The target is DEHA2B10164p from Debaryomycetaceae.

Target sequence: MIHVNSVRRTVCRKSAKSISLNFIFVRCRSNITEWHASEVITDRKSKFQARHVPITDESDIPTILEHLLEDHKNISRSSHPHIIAWRTGQITHVPATTVHPKSKGKKEPSTNKEREQEVKYHNVNQGFKDNGEKGAGSKLLQQVLVHHNLMNILVIVTRWYGGSPLGPSRFRHIINTSLDSLRKSNTL

Starting binder: MMSEREQLKEAIEDRIASLNIELFRLQLGADGSWAKDGAISEEDQARFYATIEALHEILAELD

In silico complex, binder last:
């Protein structure tokens, strides 16, 4: 009755299953404690809080958000659980001294400034989703991630609507909570 | 035992969570992609957000 292919796939799954399912679930549940939650900003009963998550590819995002919603009731009960922006890319370091080896008459590389290696990225992918907070995602992308040249990171802002419209001040709270989260990890 | 007021708040909060989860799942494309237009129309998304905000208004009055 059970297909021979089904049995063979089950055996292959058992080999992969030597990686504990318990390990996978524990890892997913511990992720939010590593996301450096900001302080909560309250304005006219609305509440805002941000987090951030290291990612390598935008395909990581749906799973992160699914776990956020399913495992954290206080977030899934909010009006806007996941206002997001992200950037991903691959890091390339470029030695600063290759730019102008003869500039300023310097006879050799100065160690006093250490010739900070410039960080460049390629294969950049970026995006945002408003989660119903119109305009918020693009502001997160531009004013937080692009402005600070942050890469391989997902920023998540949660809002609990308090019953009163805030107008433009909601964007300030969204940006400021995101910056607070990033400062808590020393990313900024 | 929770009071009737607390039972009502819990029921509203559970409804909001269900709506957020349902909306998220409807926004995923058939291939599991989230980046493009999902299976849900802009009008239906707006209805989800309006409902969730109205429920949060009720919660604010129950506090």
């Amino acid at each position: 009755m059970i297909h021979v292919n089904s049995v063979r796939r089950t055996v292959c799954r058992k080999s992969a299953k030597s990686i504990s399912l318990n390990f996978i679930f524990v890892r997913c549940r511990s992720n939010i404690t590593e996301w450096h939650a900001s302080e909560v900003i309250t304005d006219r009963k609305s509440k805002f809080q941000a987090r951030h998550v290291p990612i390598t590819d935008e395909s990581d995002i749906p799973t992160i958000l699914e776990h956020l919603l399913e495992d954290h009731k206080n977030i899934s009960r909010s009006s806007h659980p996941h206002i997001i922006a992200w950037r991903t890319g691959q890091i390339t370091h470029v030695p600063a001294t290759t730019v102008h080896p003869k500039s300023k008459g310097k006879k050799e590389p100065s160690t006093n400034k250490e010739r900070e290696q410039e960080v460049k990225y390629h294969n950049v992918n970026q995006g945002f989703k408003d989660n119903g907070e119109k305009g918020a995602g693009s502001k997160l992308l531009q004013q937080v991630l692009v402005h600070h040249n942050l890469m391989n990171i997902l920023v998540i802002v949660t809002r609990w609507y308090g019953g009163s419209p805030l107008g433009p001040s909601r964007f300030r709270h969204i940006i400021n909570t995101s910056l607070d989260s990033l400062r808590k990890s020393n990313t900024l | 035992m929770m009071s009737e007021r607390e039972q009502l708040k819990e029921a509203i909060e559970d409804r909001i969570a269900s709506l957020n989860i349902e909306l998220f799942r409807l926004q995923l494309g058939a291939d599991g992609s989230w980046a493009k237009d999902g299976a849900i129309s802009e009008e239906d998304q707006a209805r989800f957000y309006a409902t969730i905000e109205a429920l949060h208004e009720i919660l604010a009055e129950l506090d």

All structures here, and all gains, losses and neutral effects, are computed rather than measured.

What do the binder mutations E13W and A60Q do to the starting design?

Result: Predicted binding is about the same. In the binder's first helix, W13 still lies against target R77 but cannot form glutamate's salt bridge. In the second helix, Q60 rests on target G162, which alanine only grazed. The starting sequence remains the working design.

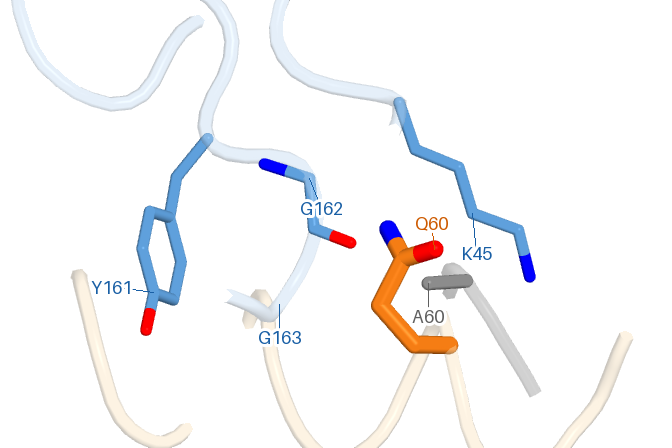
A60Q near target K45, Y161, G162 and G163, with the old side chain gray, the new one orange and target residues blue. Each close-up shows one of several predicted models, with close polar atoms joined by dashes; a bond that most other predictions lack is treated as absent in the text.

How do I52H and E57D affect the complex?

Result: They are predicted to destabilize it and are dropped. H52 adds a hydrogen bond to the backbone of target S79, but the shorter D57 hardly reaches target Y161, and binder H56 loses that ring too. Poorer coverage of the tyrosine may outweigh the new bond.

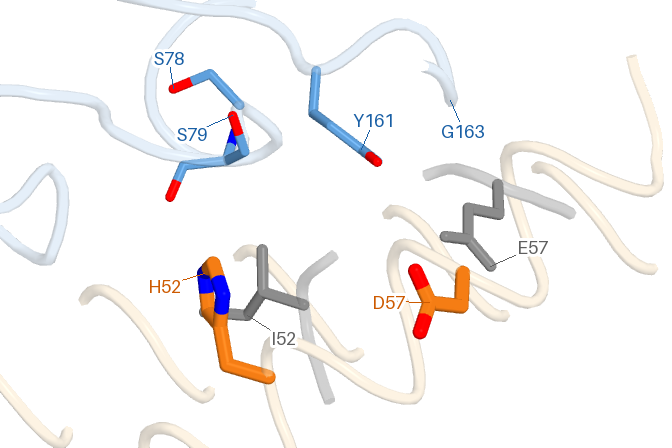
I52H and E57D beside target S78, S79, Y161 and G163.

What happens with A17F and E53R?

Result: The modelled interaction holds level, so neither is kept. F17 touches target S76 but, unlike alanine, not R77. R53 reaches from the second helix to lie on target Y161, hydrogen-bond to H80 and pair with E133. It also nears target R159, whose like charge may offset those gains.

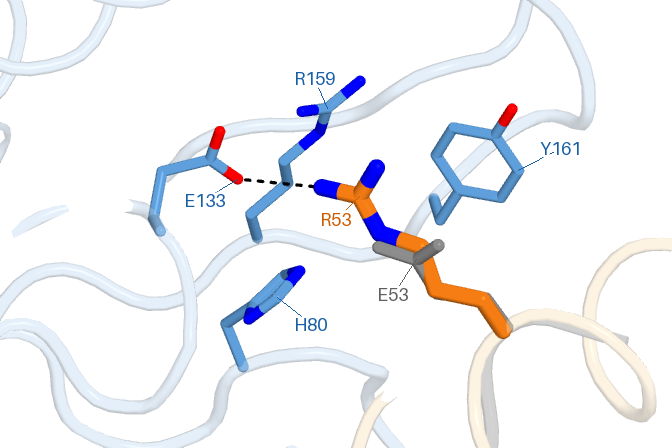
E53R among target H80, E133, R159 and Y161.

How does the mutant with I16W and W34E fare?

Result: The modelled interaction gets far weaker, and the mutant is discarded. In the binder's loop, W34 covered target L65, I84 and K129, whereas E34 finds no lasting partner. The binder sits differently, with the bulky W16 leaving target R77 for L69, I75, S76 and P81. Lost nonpolar contact, extra bulk in the first helix, or both could be responsible.

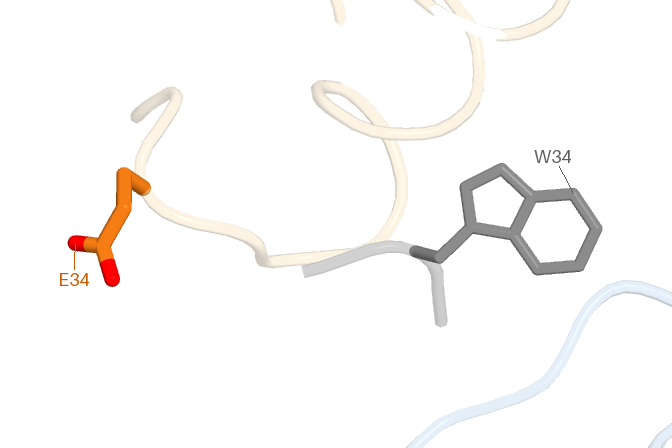
W34E, with the old binder laid onto the new pose and no target residue close enough to draw.

What follows from A35P and Y49E?

Result: The pair is predicted to leave stability much as it was, and is not adopted. P35 gives the loop a new contact with target K129, while E49, in the second helix, keeps target G132 but loses N131. These changes may be minor, or may cancel.

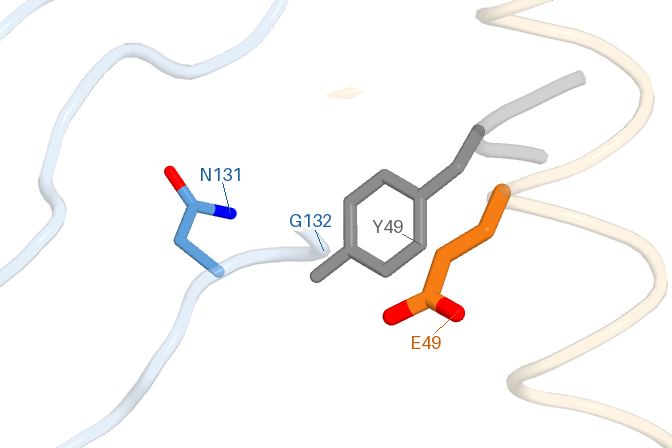
Y49E next to target N131 and G132.

What is the effect of Y49L with H56E?

Result: This mutant is predicted to impair binding and is set aside. L49 loses target N131. E56 keeps a hydrogen bond to the backbone of target S79, but gives up the one to R77 and the contact with S78. This target loop may suit a flat ring better than a carboxylate, though the two mutations are not separated.

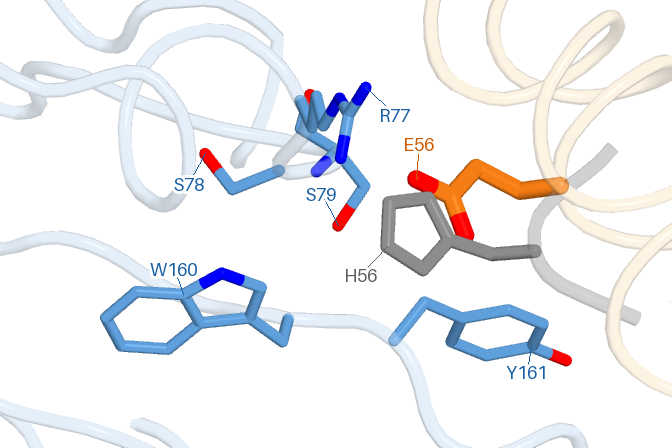
H56E with target R77, S78, S79, W160 and Y161.

How does the complex respond to E13D and Y49G?

Result: The modelled interaction gets weaker, so the working design stands. D13 still touches target R77 but loses the salt bridge, and G49 has no side chain to lay on target N131 and G132. The E13W mutant tolerated losing that bridge, so suspicion falls more on glycine, which also tends to loosen helices.

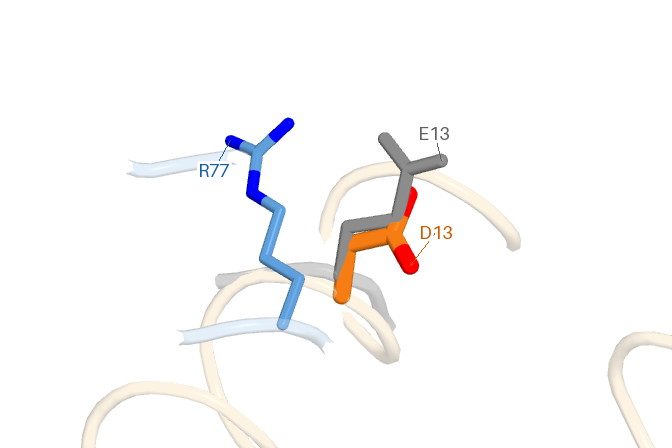
E13D beside target R77.

What do F24L and W34F change?

Result: Predicted binding hardly moves, and neither is carried forward. L24, in the first helix, loses target P62 but keeps L65, E66 and L69. F34 retains tryptophan's partners and adds target I61, while binder L28 picks up target E66. Smaller hydrophobic side chains seem adequate along this target helix.

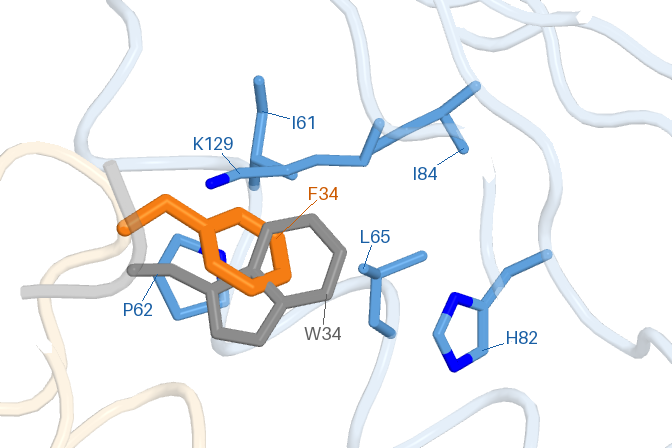
W34F among target I61, P62, L65, H82, I84 and K129.

What comes of pairing E13Q with E53M?

Result: The pair is predicted to stabilize the complex, and both mutations enter the working design. Q13 stays against target R77 without the salt bridge. Where E53 only brushed target Y161, M53 settles against both H80 and Y161. A flexible, uncharged side chain plausibly suits these rings, although neither mutation is tested alone.

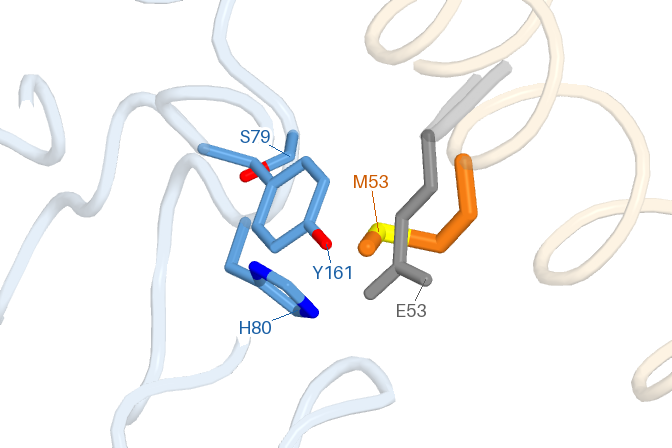
E53M near target S79, H80 and Y161.

How do R25E and L28V affect this new working design?

Result: Their predicted effect is neutral, and they are left out. E25 loses arginine's salt bridge to target E70, while V28 still meets target P62. The binder shifts, and its A17 comes away from target R77. The bridge to target E70 appears dispensable.

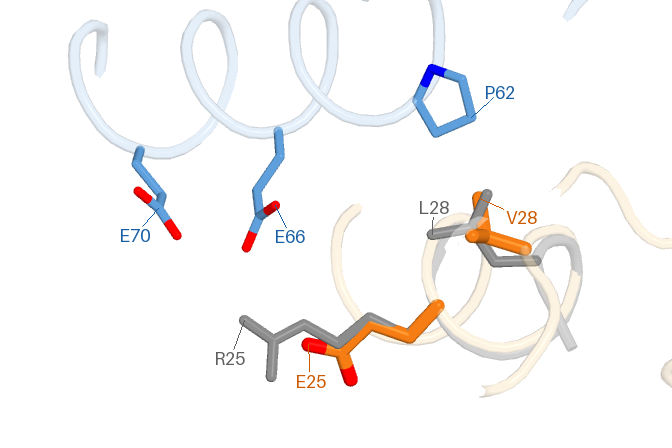
R25E and L28V with target P62, E66 and E70.

What happens when N20T accompanies W34D?

Result: They are predicted to destabilize the complex, and both are dropped. N20 hydrogen-bonded to the backbone of target S76 and S78, but T20 holds only S76. D34 abandons the patch that tryptophan covers in the working design: target I61, P62, L65, I84, W86 and K129. A short, charged side chain probably suits this largely nonpolar surface poorly. New contacts elsewhere, including a hydrogen bond from binder Q13 to target R77, apparently do not compensate.

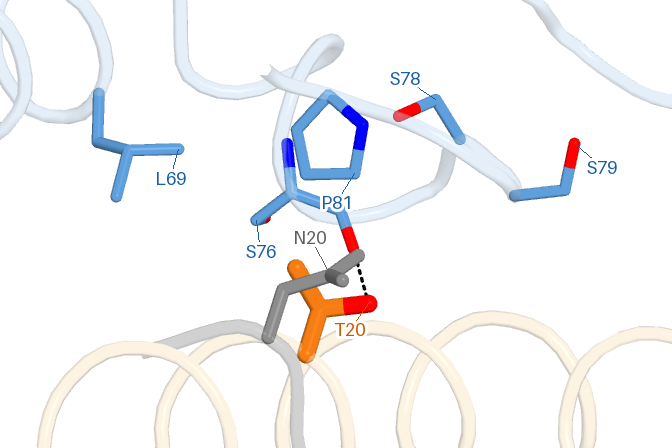
N20T among target L69, S76, S78, S79 and P81.

Where do Q13S and Y49N leave the design?

Result: Modelled stability stays about level, so the working design is unchanged. S13 still touches target R77, while N49 only skims target N131 and G132. Neither position seems to require a large side chain.

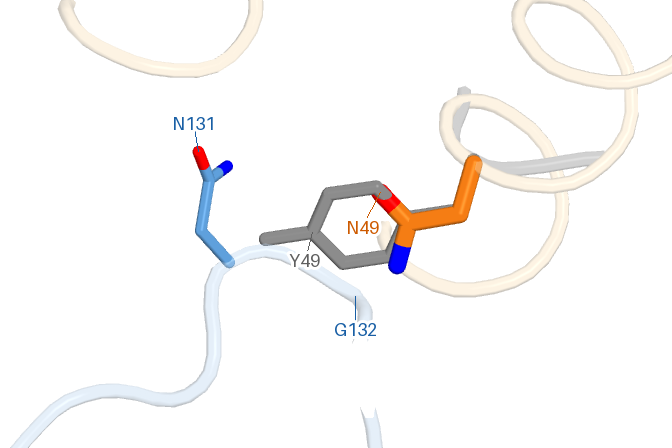
Y49N beside target N131 and G132.

How does E10Y combine with F24L?

Result: No clear change in binding is predicted, and neither is retained. Y10 gives up a salt bridge to target R77, perhaps tolerable because binder D14 supplies another. L24 again loses target P62, while binder L28 gains target E66 and binder H56 adds a hydrogen bond to the backbone of target S78.

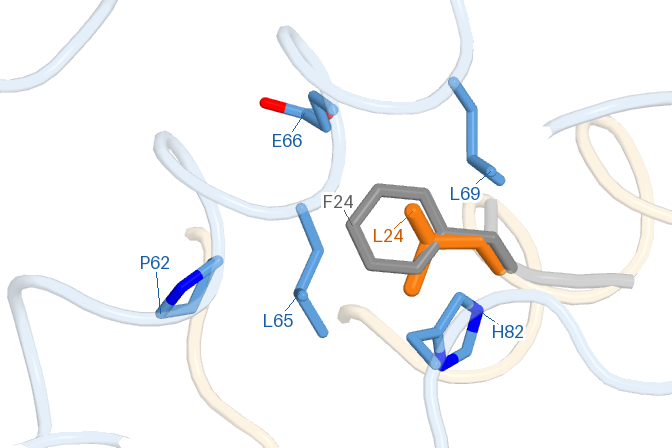
F24L with target P62, L65, E66, L69 and H82.

What do I16Y and E57Y do together?

Result: They are predicted to impair binding severely and are discarded. Y16 stays against target R77 and even hydrogen-bonds to its backbone, while Y57 loses target Y161. These contacts alone do not explain so large a drop. However, the earlier mutants that put a large ring at binder position 16 or withdrew position 57 from target Y161 also fared worse.

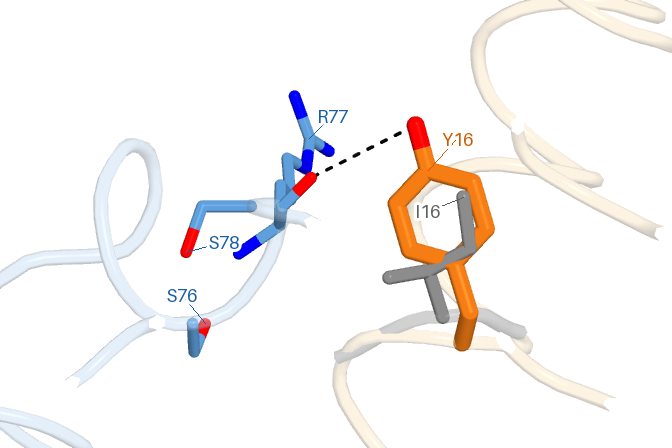
I16Y near target S76, R77 and S78.

What is the outcome of S33Q with Y49H?

Result: The modelled interaction gets stronger, and both mutations join the working design. S33 had no stable partner, but the longer Q33 reaches from the loop to touch target S59 and hydrogen-bond to its backbone. H49 preserves tyrosine's contacts with target N131 and G132, while binder W34 loses target I61 and I84. The new bond is a plausible source of the gain, but histidine may contribute.

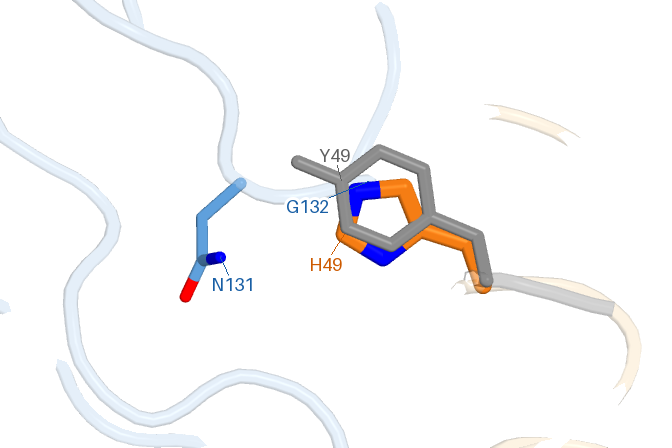
Y49H next to target N131 and G132.

How does the mutant carrying W34F and H56F compare?

Result: It is predicted to bind about equally well and is not adopted. F34 trades target L65 for I61. F56 loses both of histidine's backbone hydrogen bonds yet still lies on target S78, S79 and Y161. Ring packing may be what matters here, or new hydrogen bonds, from binder H49 to target G132 and binder E57 to target Y161, may compensate.

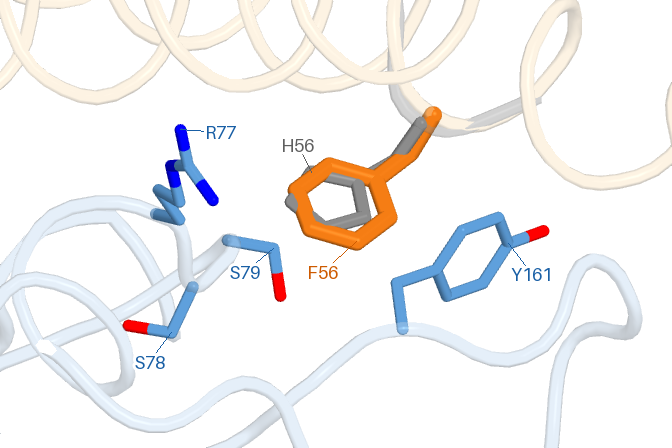
H56F beside target R77, S78, S79 and Y161.

The best design overall carries E13Q, S33Q, Y49H and E53M: MMSEREQLKEAIQDRIASLNIELFRLQLGADGQWAKDGAISEEDQARFHATIMALHEILAELD

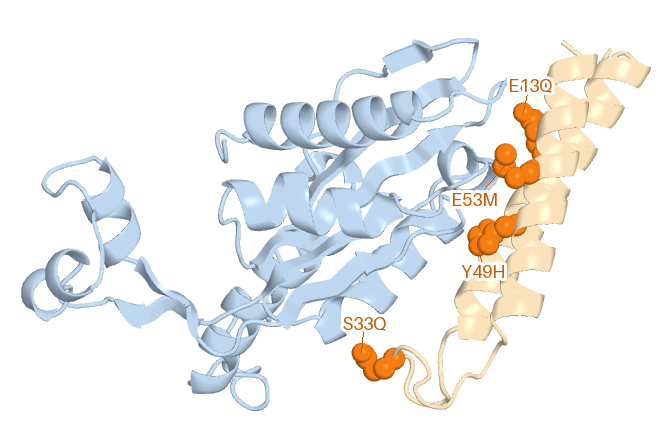
The whole final complex, with the target pale blue, the binder pale orange and side chains that differ from the start as orange spheres.

The predictions favor a binder that covers the target's nonpolar patch around P62 and L65, using phenylalanine or leucine at position 24 and an aromatic ring at 34. Along target S76 to P81, they favor keeping binder I16, the backbone hydrogen bonds of N20, and a ring at 56. The gains come in pairs: Q13 with M53, which lies on target H80 and Y161, and H49 with Q33, which reaches target S59. Individual salt bridges from binder positions 10, 13 and 25 appear expendable.

The predictions disfavor mutants with an acidic residue at binder position 34 or 56, a large aromatic at 16, glycine at 49, or a residue at 57 that lets go of target Y161. Because the mutations all come in pairs, each single-position preference remains an inference.